A binder for this site on a DinB family protein faces a mixed chemical problem: it must cover exposed aromatic and aliphatic side chains while accommodating the charged groups among them, which are costly to take out of water. All structures and binding effects described here are computed, not measured.

Target sequence: MPRVLIDNIIRQLNEIQEGSLWFDQCFKDKIDGLSEDEAFTRPIPEVHSVAEHISHMLEWRKECILRYQGGKIELMNSPDDWKDNDQLRKFGWTNLKNDLYKSRTELIDLFEGRDDTYLETRFQNTEYNFHYLIEGILQHDLYHLGQIGVTIKLLNLS

The starting design, a 92-residue minibinder: MSERERRRRELRRRLHELGLAYIELDRSDAGDPEEYIRRFRALRREEFRIMREYRELFREGDPEDNANVLLDMAFVYGGGSPEAVRAFLERY

Predicted complex (target, then binder):
């Protein structure tokens, strides 16, 4: 059976983290040069810090992995959805970045030995399948890529 | 396609365009700081408007018709379950 959809998903996961996007810089290009203090600064009151965005993305990647494995966490009703800077500083910026980068590999590993029919697996009793879930993560990543870029630019203005 | 499904798909399209708009704002020259912040705040207002419209769509819907709305909102709120979104909306 073909693996075209999975290969495209894997390509996108790689490109958004450390590749060449035709429309923006990848995550590593945006954040690897940030100091710890920059990562934890909210440049204006209504903007989450870069670290808060990264943690939010990481937790939703973990939720996606758990759902592929037959579990779930009610992340929306959890303080883990948006951990605050004080909590994240204890964890550390280097550790947070490394966990995000490792999560790309963990997402890719969901597809080891699979073909495109695996994406048709229904998530619990919903109308949506594993394809919808991973495409959602890709879209969510891109959404926050833009917000992180704006956040960094706002840091440079203040 | 039903009117509700049409409205849901329109909201999802607007959310996609908003994500692209954040990327475009990131890539643009900052120029005048006040103007840059005004552009950011305009995107935030559109974001809140989209979320409010999703909430309205949920409240207008039949429980059987809300599954797709709840899943869309789950992705907007970071991929939560439809059940968690329903509980949240029924509380607030």
């Amino acid at each position: 059976m073909p693996r075209v959809l999975i290969d495209n998903i894997i390509r996108q996961l790689n490109e958004i983290q450390e590749g060449s996007l035709w429309f923006d810089q990848c995550f590593k290009d945006k954040i690897d040069g940030l100091s710890e203090d920059e990562a934890f600064t909210r440049p204006i009151p209504e903007v989450h810090s870069v670290a808060e965005h990264i943690s939010h993305m990481l937790e939703w990647r973990k939720e996606c992995i758990l759902r592929y494995q037959g579990g779930k966490i009610e992340l929306m009703n959890s303080p883990d959805d948006w951990k605050d800077n004080d909590q994240l500083r204890k964890f550390g910026w280097t550790n947070l970045k490394n966990d995000l980068y490792k999560s790309r590999t963990e997402l890719i590993d969901l597809f080891e030995g699979r073909d495109d029919t695996y994406l048709e697996t229904r998530f619990q009793n919903t109308e949506y399948n594993f394809h919808y879930l991973i495409e959602g993560i890709l879209q969510h990543d891109l959404y926050h890529l833009g917000q992180i870029g704006v956040t960094i630019k706002l840091l440079n203005l203040s | 396609m039903s009117e509700r499904e049409r409205r849901r798909r329109e909201l999802r399209r607007r959310l996609h365009e908003l994500g692209l708009a954040y990327i475009e704002l990131d890539r643009s020259d900052a120029g005048d700081p006040e103007e840059y912040i005004r552009r950011f705040r305009a995107l935030r207002r559109e974001e809140f408007r989209i979320m409010r419209e999703y909430r309205e769509l949920f409240r207008e819907g039949d429980p059987e018709d809300n599954a797709n709305v709840l899943l869309d909102m789950a992705f907007v709120y970071g991929g939560g379950s439809p059940e968690a979104v329903r509980a949240f909306l029924e509380r607030y």

## Round 1

Problem: What does D26T/Y36W/F88H do to the starting design?

Solution: It comes out far behind in the prediction, with no reliable placement on the target. Originally, binder D26 pairs with target K30, and binder Y36 lies against target K153, L154 and L157. Binder F88 makes little contact, so the lost charge or the bulkier ring seems a likelier cause.

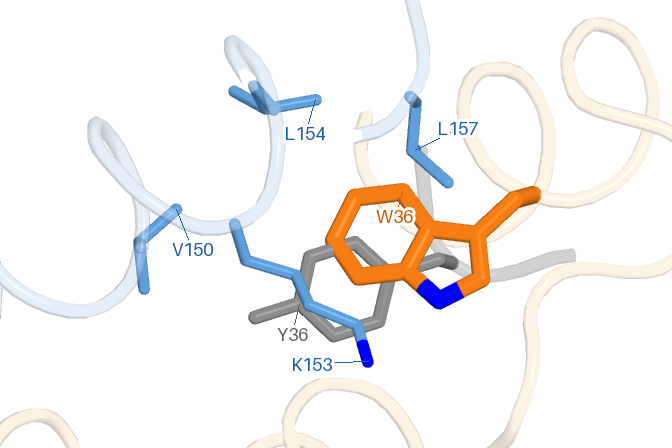
Y36W beside target V150, K153, L154 and L157, with the old side chain gray, the new one orange and target residues blue. In every panel, a dashed line is a polar contact in that particular model; the text follows the consensus of the predictions, so the two can differ.

## Round 2

Problem: How does Y22D/D26N, in helix 1, fare?

Solution: The modelled interface deteriorates, and its geometry becomes uncertain. The swaps remove both the ring covering target Y143, G146 and Q147 and the charge facing target K30. Either loss could matter.

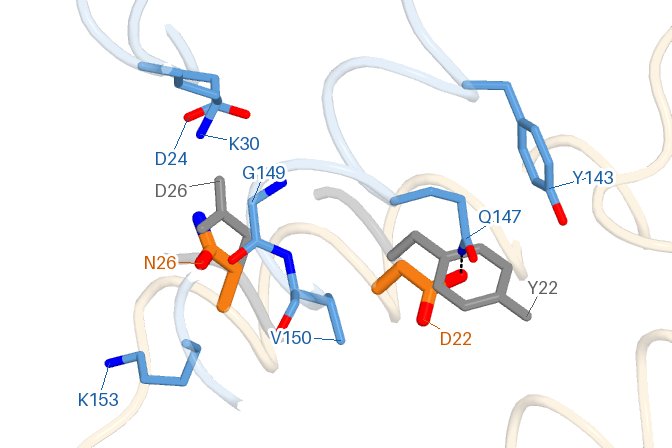
Y22D/D26N with target residues including K30, Y143 and Q147.

## Round 3

Problem: What follows from L25R/R27M/F75L?

Solution: This is expected to be a much weaker binder, and no clear binding mode emerges. Binder L25 had touched target V150, binder R27 had hydrogen-bonded to the target's F23 backbone, and binder F75 had covered target Y132 and G136. Placing a charge against valine is one plausible cost.

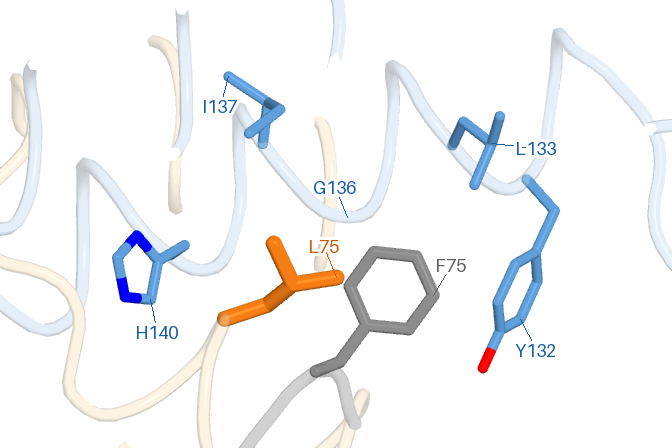
F75L laid onto the earlier pose, near target Y132, G136 and H140.

## Round 4

Problem: How does F40Y/L71I/A74S, in helices 2 and 3, compare?

Solution: It comes out ahead in the prediction and becomes the best design so far. Binder Y40 keeps the ring's contacts with target I44, V47 and V150, adds L154, and hydrogen-bonds to the target's E46 backbone. Binder I71 still meets target Y128 and Y132, while binder S74 has no steady partner. The tyrosine hydroxyl may explain the gain, though it is not tested alone.

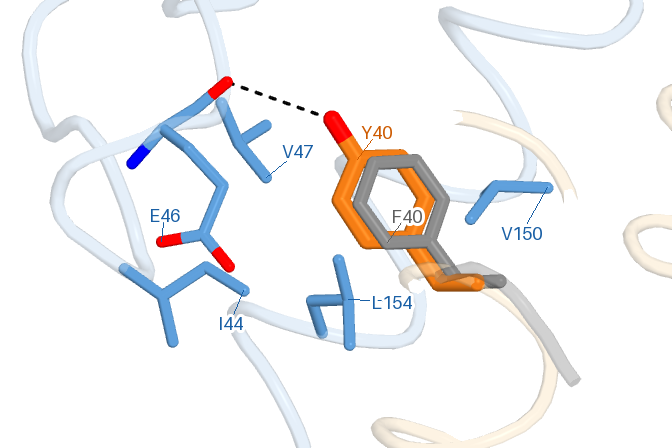
F40Y among target I44, E46, V47, V150 and L154.

## Round 5

Problem: What happens when this new design receives Y40K/I71N?

Solution: The modelled interface deteriorates sharply, leaving no dependable arrangement. Both binder positions had rested on largely nonpolar target patches, which probably offer lysine and asparagine little compensation for shedding water.

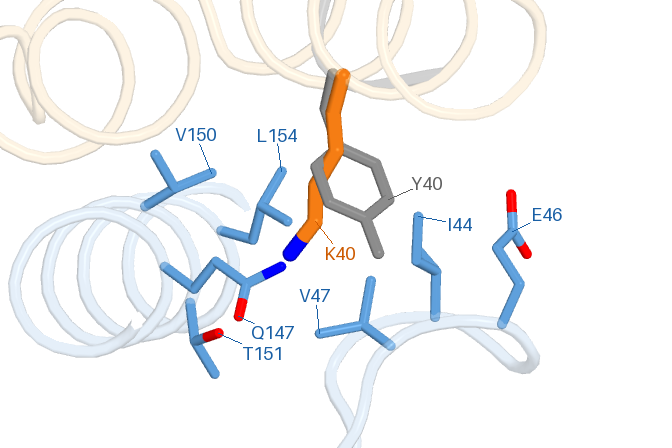
Y40K laid onto the earlier pose, near target I44, V47 and V150.

## Round 6

Problem: Where does Y22K/Y36W/Y77F land?

Solution: Far behind in the prediction, without a convincing complex. Binder Y77, in a loop, only grazes the target. Suspicion therefore falls on losing the ring against target Y143, or enlarging the one against target V150 and L154.

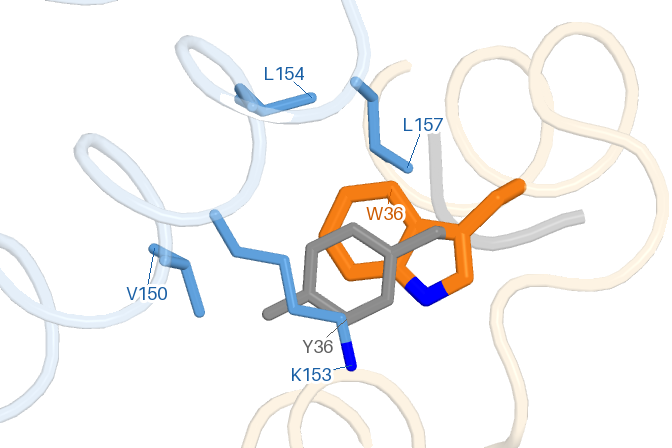
Y36W beside target V150, K153, L154 and L157.

## Round 7

Problem: What is the effect of I37N/G80S, in helix 2 and a loop?

Solution: A much weaker binder is expected, and its placement is unresolved. The contacts do not explain this: binder I37 only brushes target I44 and L154, and binder G80 has no lasting contact.

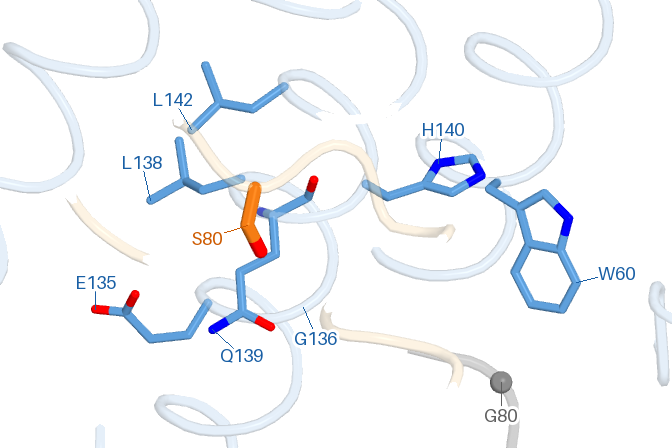
G80S laid onto the earlier pose, with target W60, Q139 and H140.

## Round 8

Problem: How does the design respond to I23M/Y40T/S74N?

Solution: It falls far behind in the prediction and finds no settled position. Threonine may be too short to replace binder Y40 against target V47 and V150. However, binder I23, which had met target F23, changes too, as does the previously unengaged binder S74.

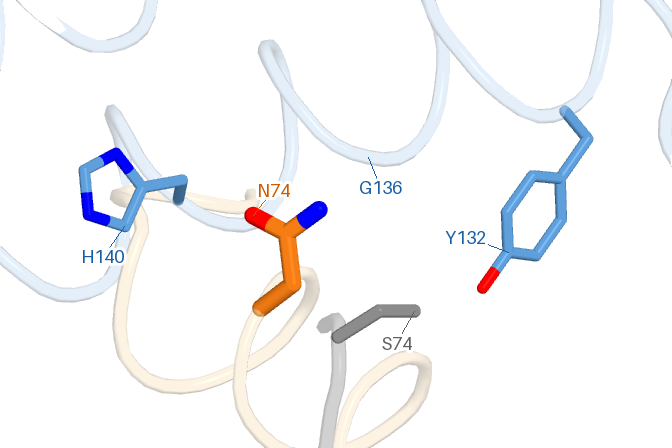
S74N laid onto the earlier pose, near target Y132, G136 and H140.

## Round 9

Problem: What does G19S/P33A, in helices 1 and 2, bring?

Solution: The modelled interface improves, and both swaps are kept. Binder S19 rests against target Y143, which glycine scarcely reached, while binder A33 preserves the contact with target L157. The binder also shifts, gaining contacts with target R67, M76 and T126 as its own F75 disengages, so the benefit may not be local.

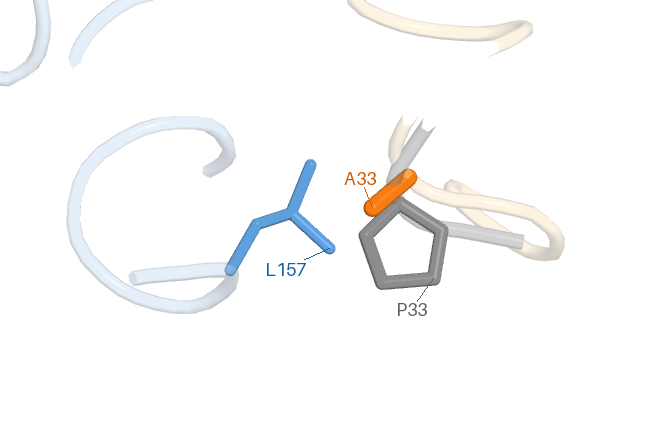
P33A beside target L157.

## Round 10

Problem: What comes of Y22Q/E60A?

Solution: Predicted binding is far weaker, with no trustworthy docking. Removing binder E60 should ease repulsion from target E74, but losing the ring against target Y143, G146 and Q147 probably outweighs that. The earlier aspartate and lysine at binder position 22 fit this reading.

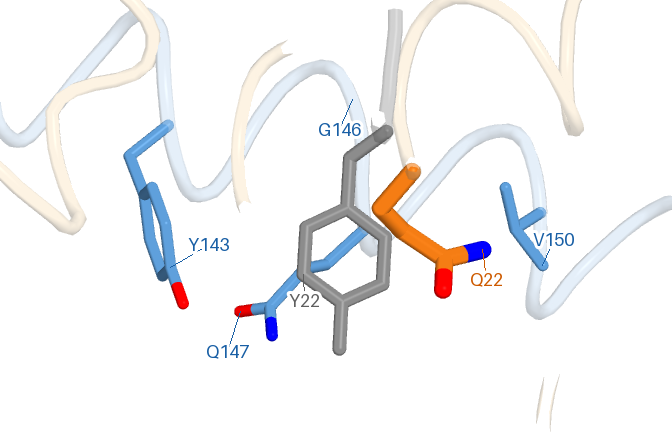
Y22Q laid onto the earlier pose, near target Y143, G146 and Q147.

## Round 11

Problem: How does L70E/Y77S, in helix 3 and the following loop, perform?

Solution: It comes out ahead in the prediction and is now the best design so far. Binder position 70 trades packing against target W60, E63, R67 and L133 for a salt bridge to target K72. Binder S77 makes backbone hydrogen bonds with target H56 and W82, perhaps because a smaller residue lets the loop approach. The pose shifts again, bringing binder R8 to target E127 and Y128.

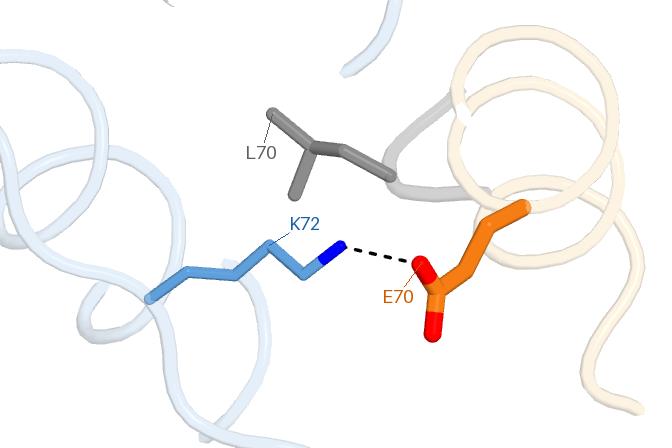
L70E near target K72, with the old binder laid onto the new pose.

## Round 12

Problem: What does A33P/N66A do?

Solution: The prediction is about level, and neither swap is kept. Binder position 33 touches target L157 either way, and binder position 66 has no steady partner. This hints that G19S mattered more than P33A in round 9.

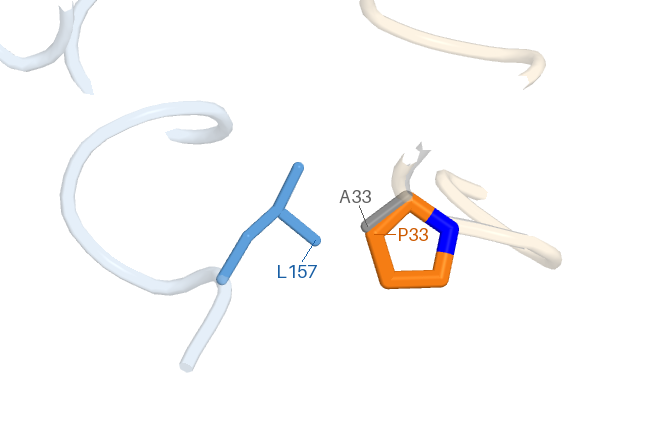
A33P beside target L157.

## Round 13

Problem: How does E70D/D72N, in helix 3, turn out?

Solution: The modelled interface deteriorates. The shorter binder D70 pairs with target R67 instead of K72. Binder N72 loses aspartate's hydrogen bonds to target Y128 and Y132, plausibly because an amide accepts them less well than a carboxylate. Binder R8 also loses its salt bridge.

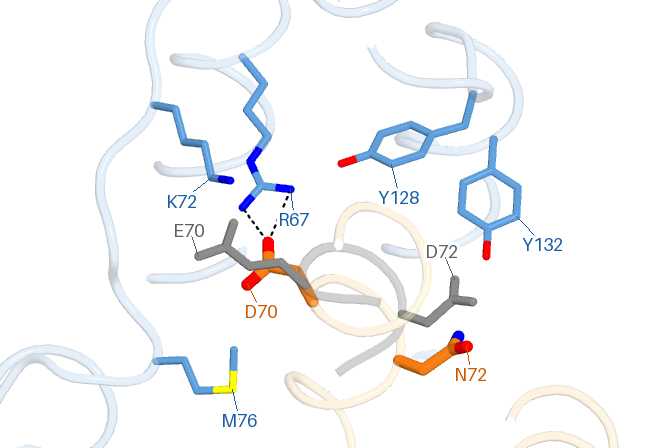
E70D/D72N with target R67, K72, Y128 and Y132.

## Round 14

Problem: What results from S19V/Y36W/I37L?

Solution: This is expected to be a weaker binder. Locally little seems amiss: binder V19 adds target L142, binder W36 keeps tyrosine's partners, and binder L37 reaches target L157. The cost may lie elsewhere, as binder R8 leaves target E127 and Y128, and binder A30 leaves target L157.

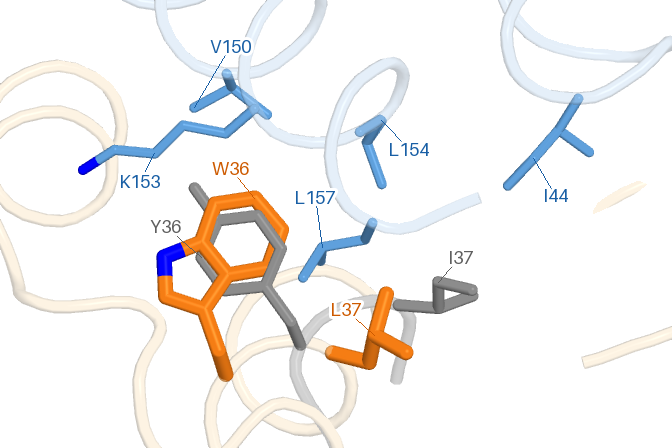
Y36W/I37L with target I44, V150, K153, L154 and L157.

## Round 15

Problem: Where does A33P/I71L/M73F stand?

Solution: It comes out behind in the prediction. Binder I71 had nestled among target F123, Y128, Y132 and L133, whereas leucine reaches only Y132. The other two positions keep their partners, suggesting that isoleucine's branching suits this patch.

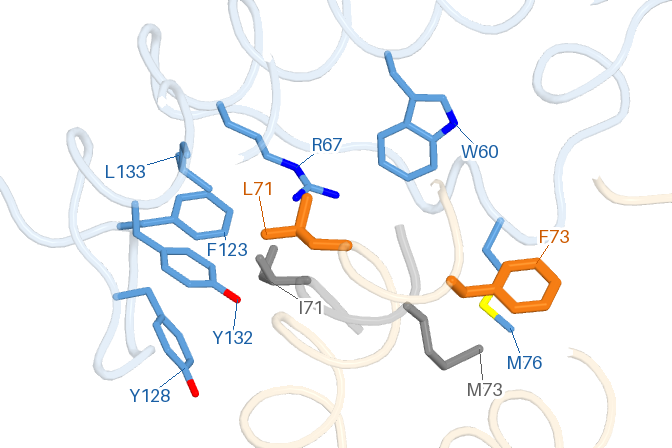
I71L/M73F with target M76, F123, Y128, Y132 and L133.

## Round 16

Problem: How does L25N/R41E, in helices 1 and 2, fare?

Solution: The modelled interface deteriorates greatly. Binder N25 gives up leucine's hydrophobic contact with target V150. Binder E41 loses the salt bridge to target E46, whose charge it now shares. Both probably contribute.

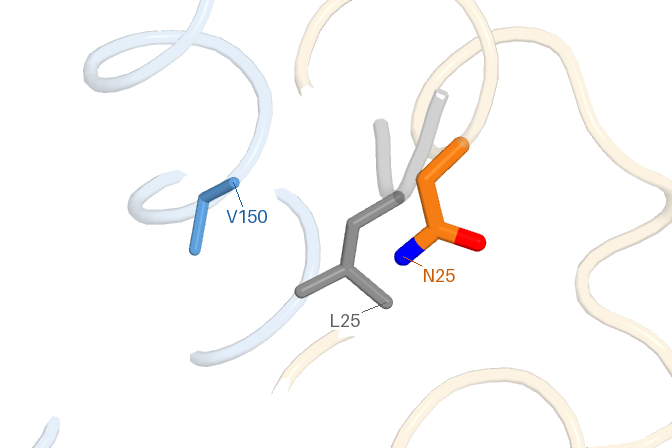
L25N beside target V150.

## What the target wants

The best design overall comes from round 11. It carries G19S/P33A/F40Y/L70E/L71I/A74S/Y77S and is far ahead of the start in the prediction, with a confidently modelled interface.

Final sequence: MSERERRRRELRRRLHELSLAYIELDRSDAGDAEEYIRRYRALRREEFRIMREYRELFREGDPEDNANVEIDMSFVSGGGSPEAVRAFLERY

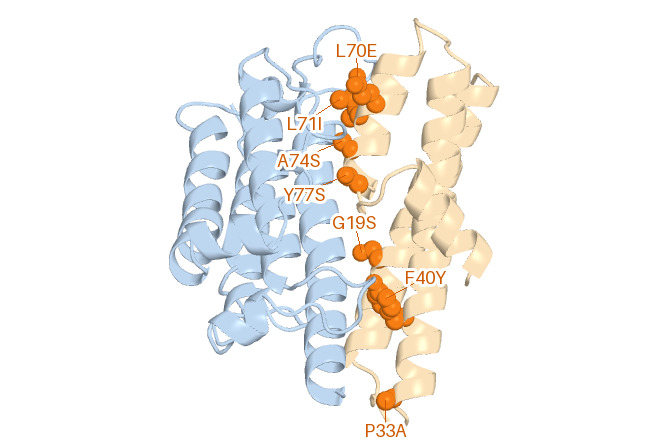
The final complex, with the target pale blue, the binder pale orange and side chains that differ from the start as orange spheres.

Because the swaps come in groups, individual preferences are inferences. The predictions favor tyrosines at binder positions 22, 36 and 40, with leucine at 25, covering target V47 and the helical face from Y143 to L157. Binder Y40 ultimately touches only target V47, so its earlier hydrogen bond appears dispensable. A small serine at binder position 19 suits target Y143, and isoleucine at binder position 71 suits the aromatic patch around target Y128.

Around this packing, the predictions favor matched polar groups: binder R8, D26, R41 and E70 opposite target E127, K30, E46 and K72, respectively, binder D72 bonded to two target tyrosines, and a small residue at binder loop position 77. They argue against replacing the main packing residues with charged or small polar ones, removing or reversing paired charges, and enlarging binder position 36 to tryptophan.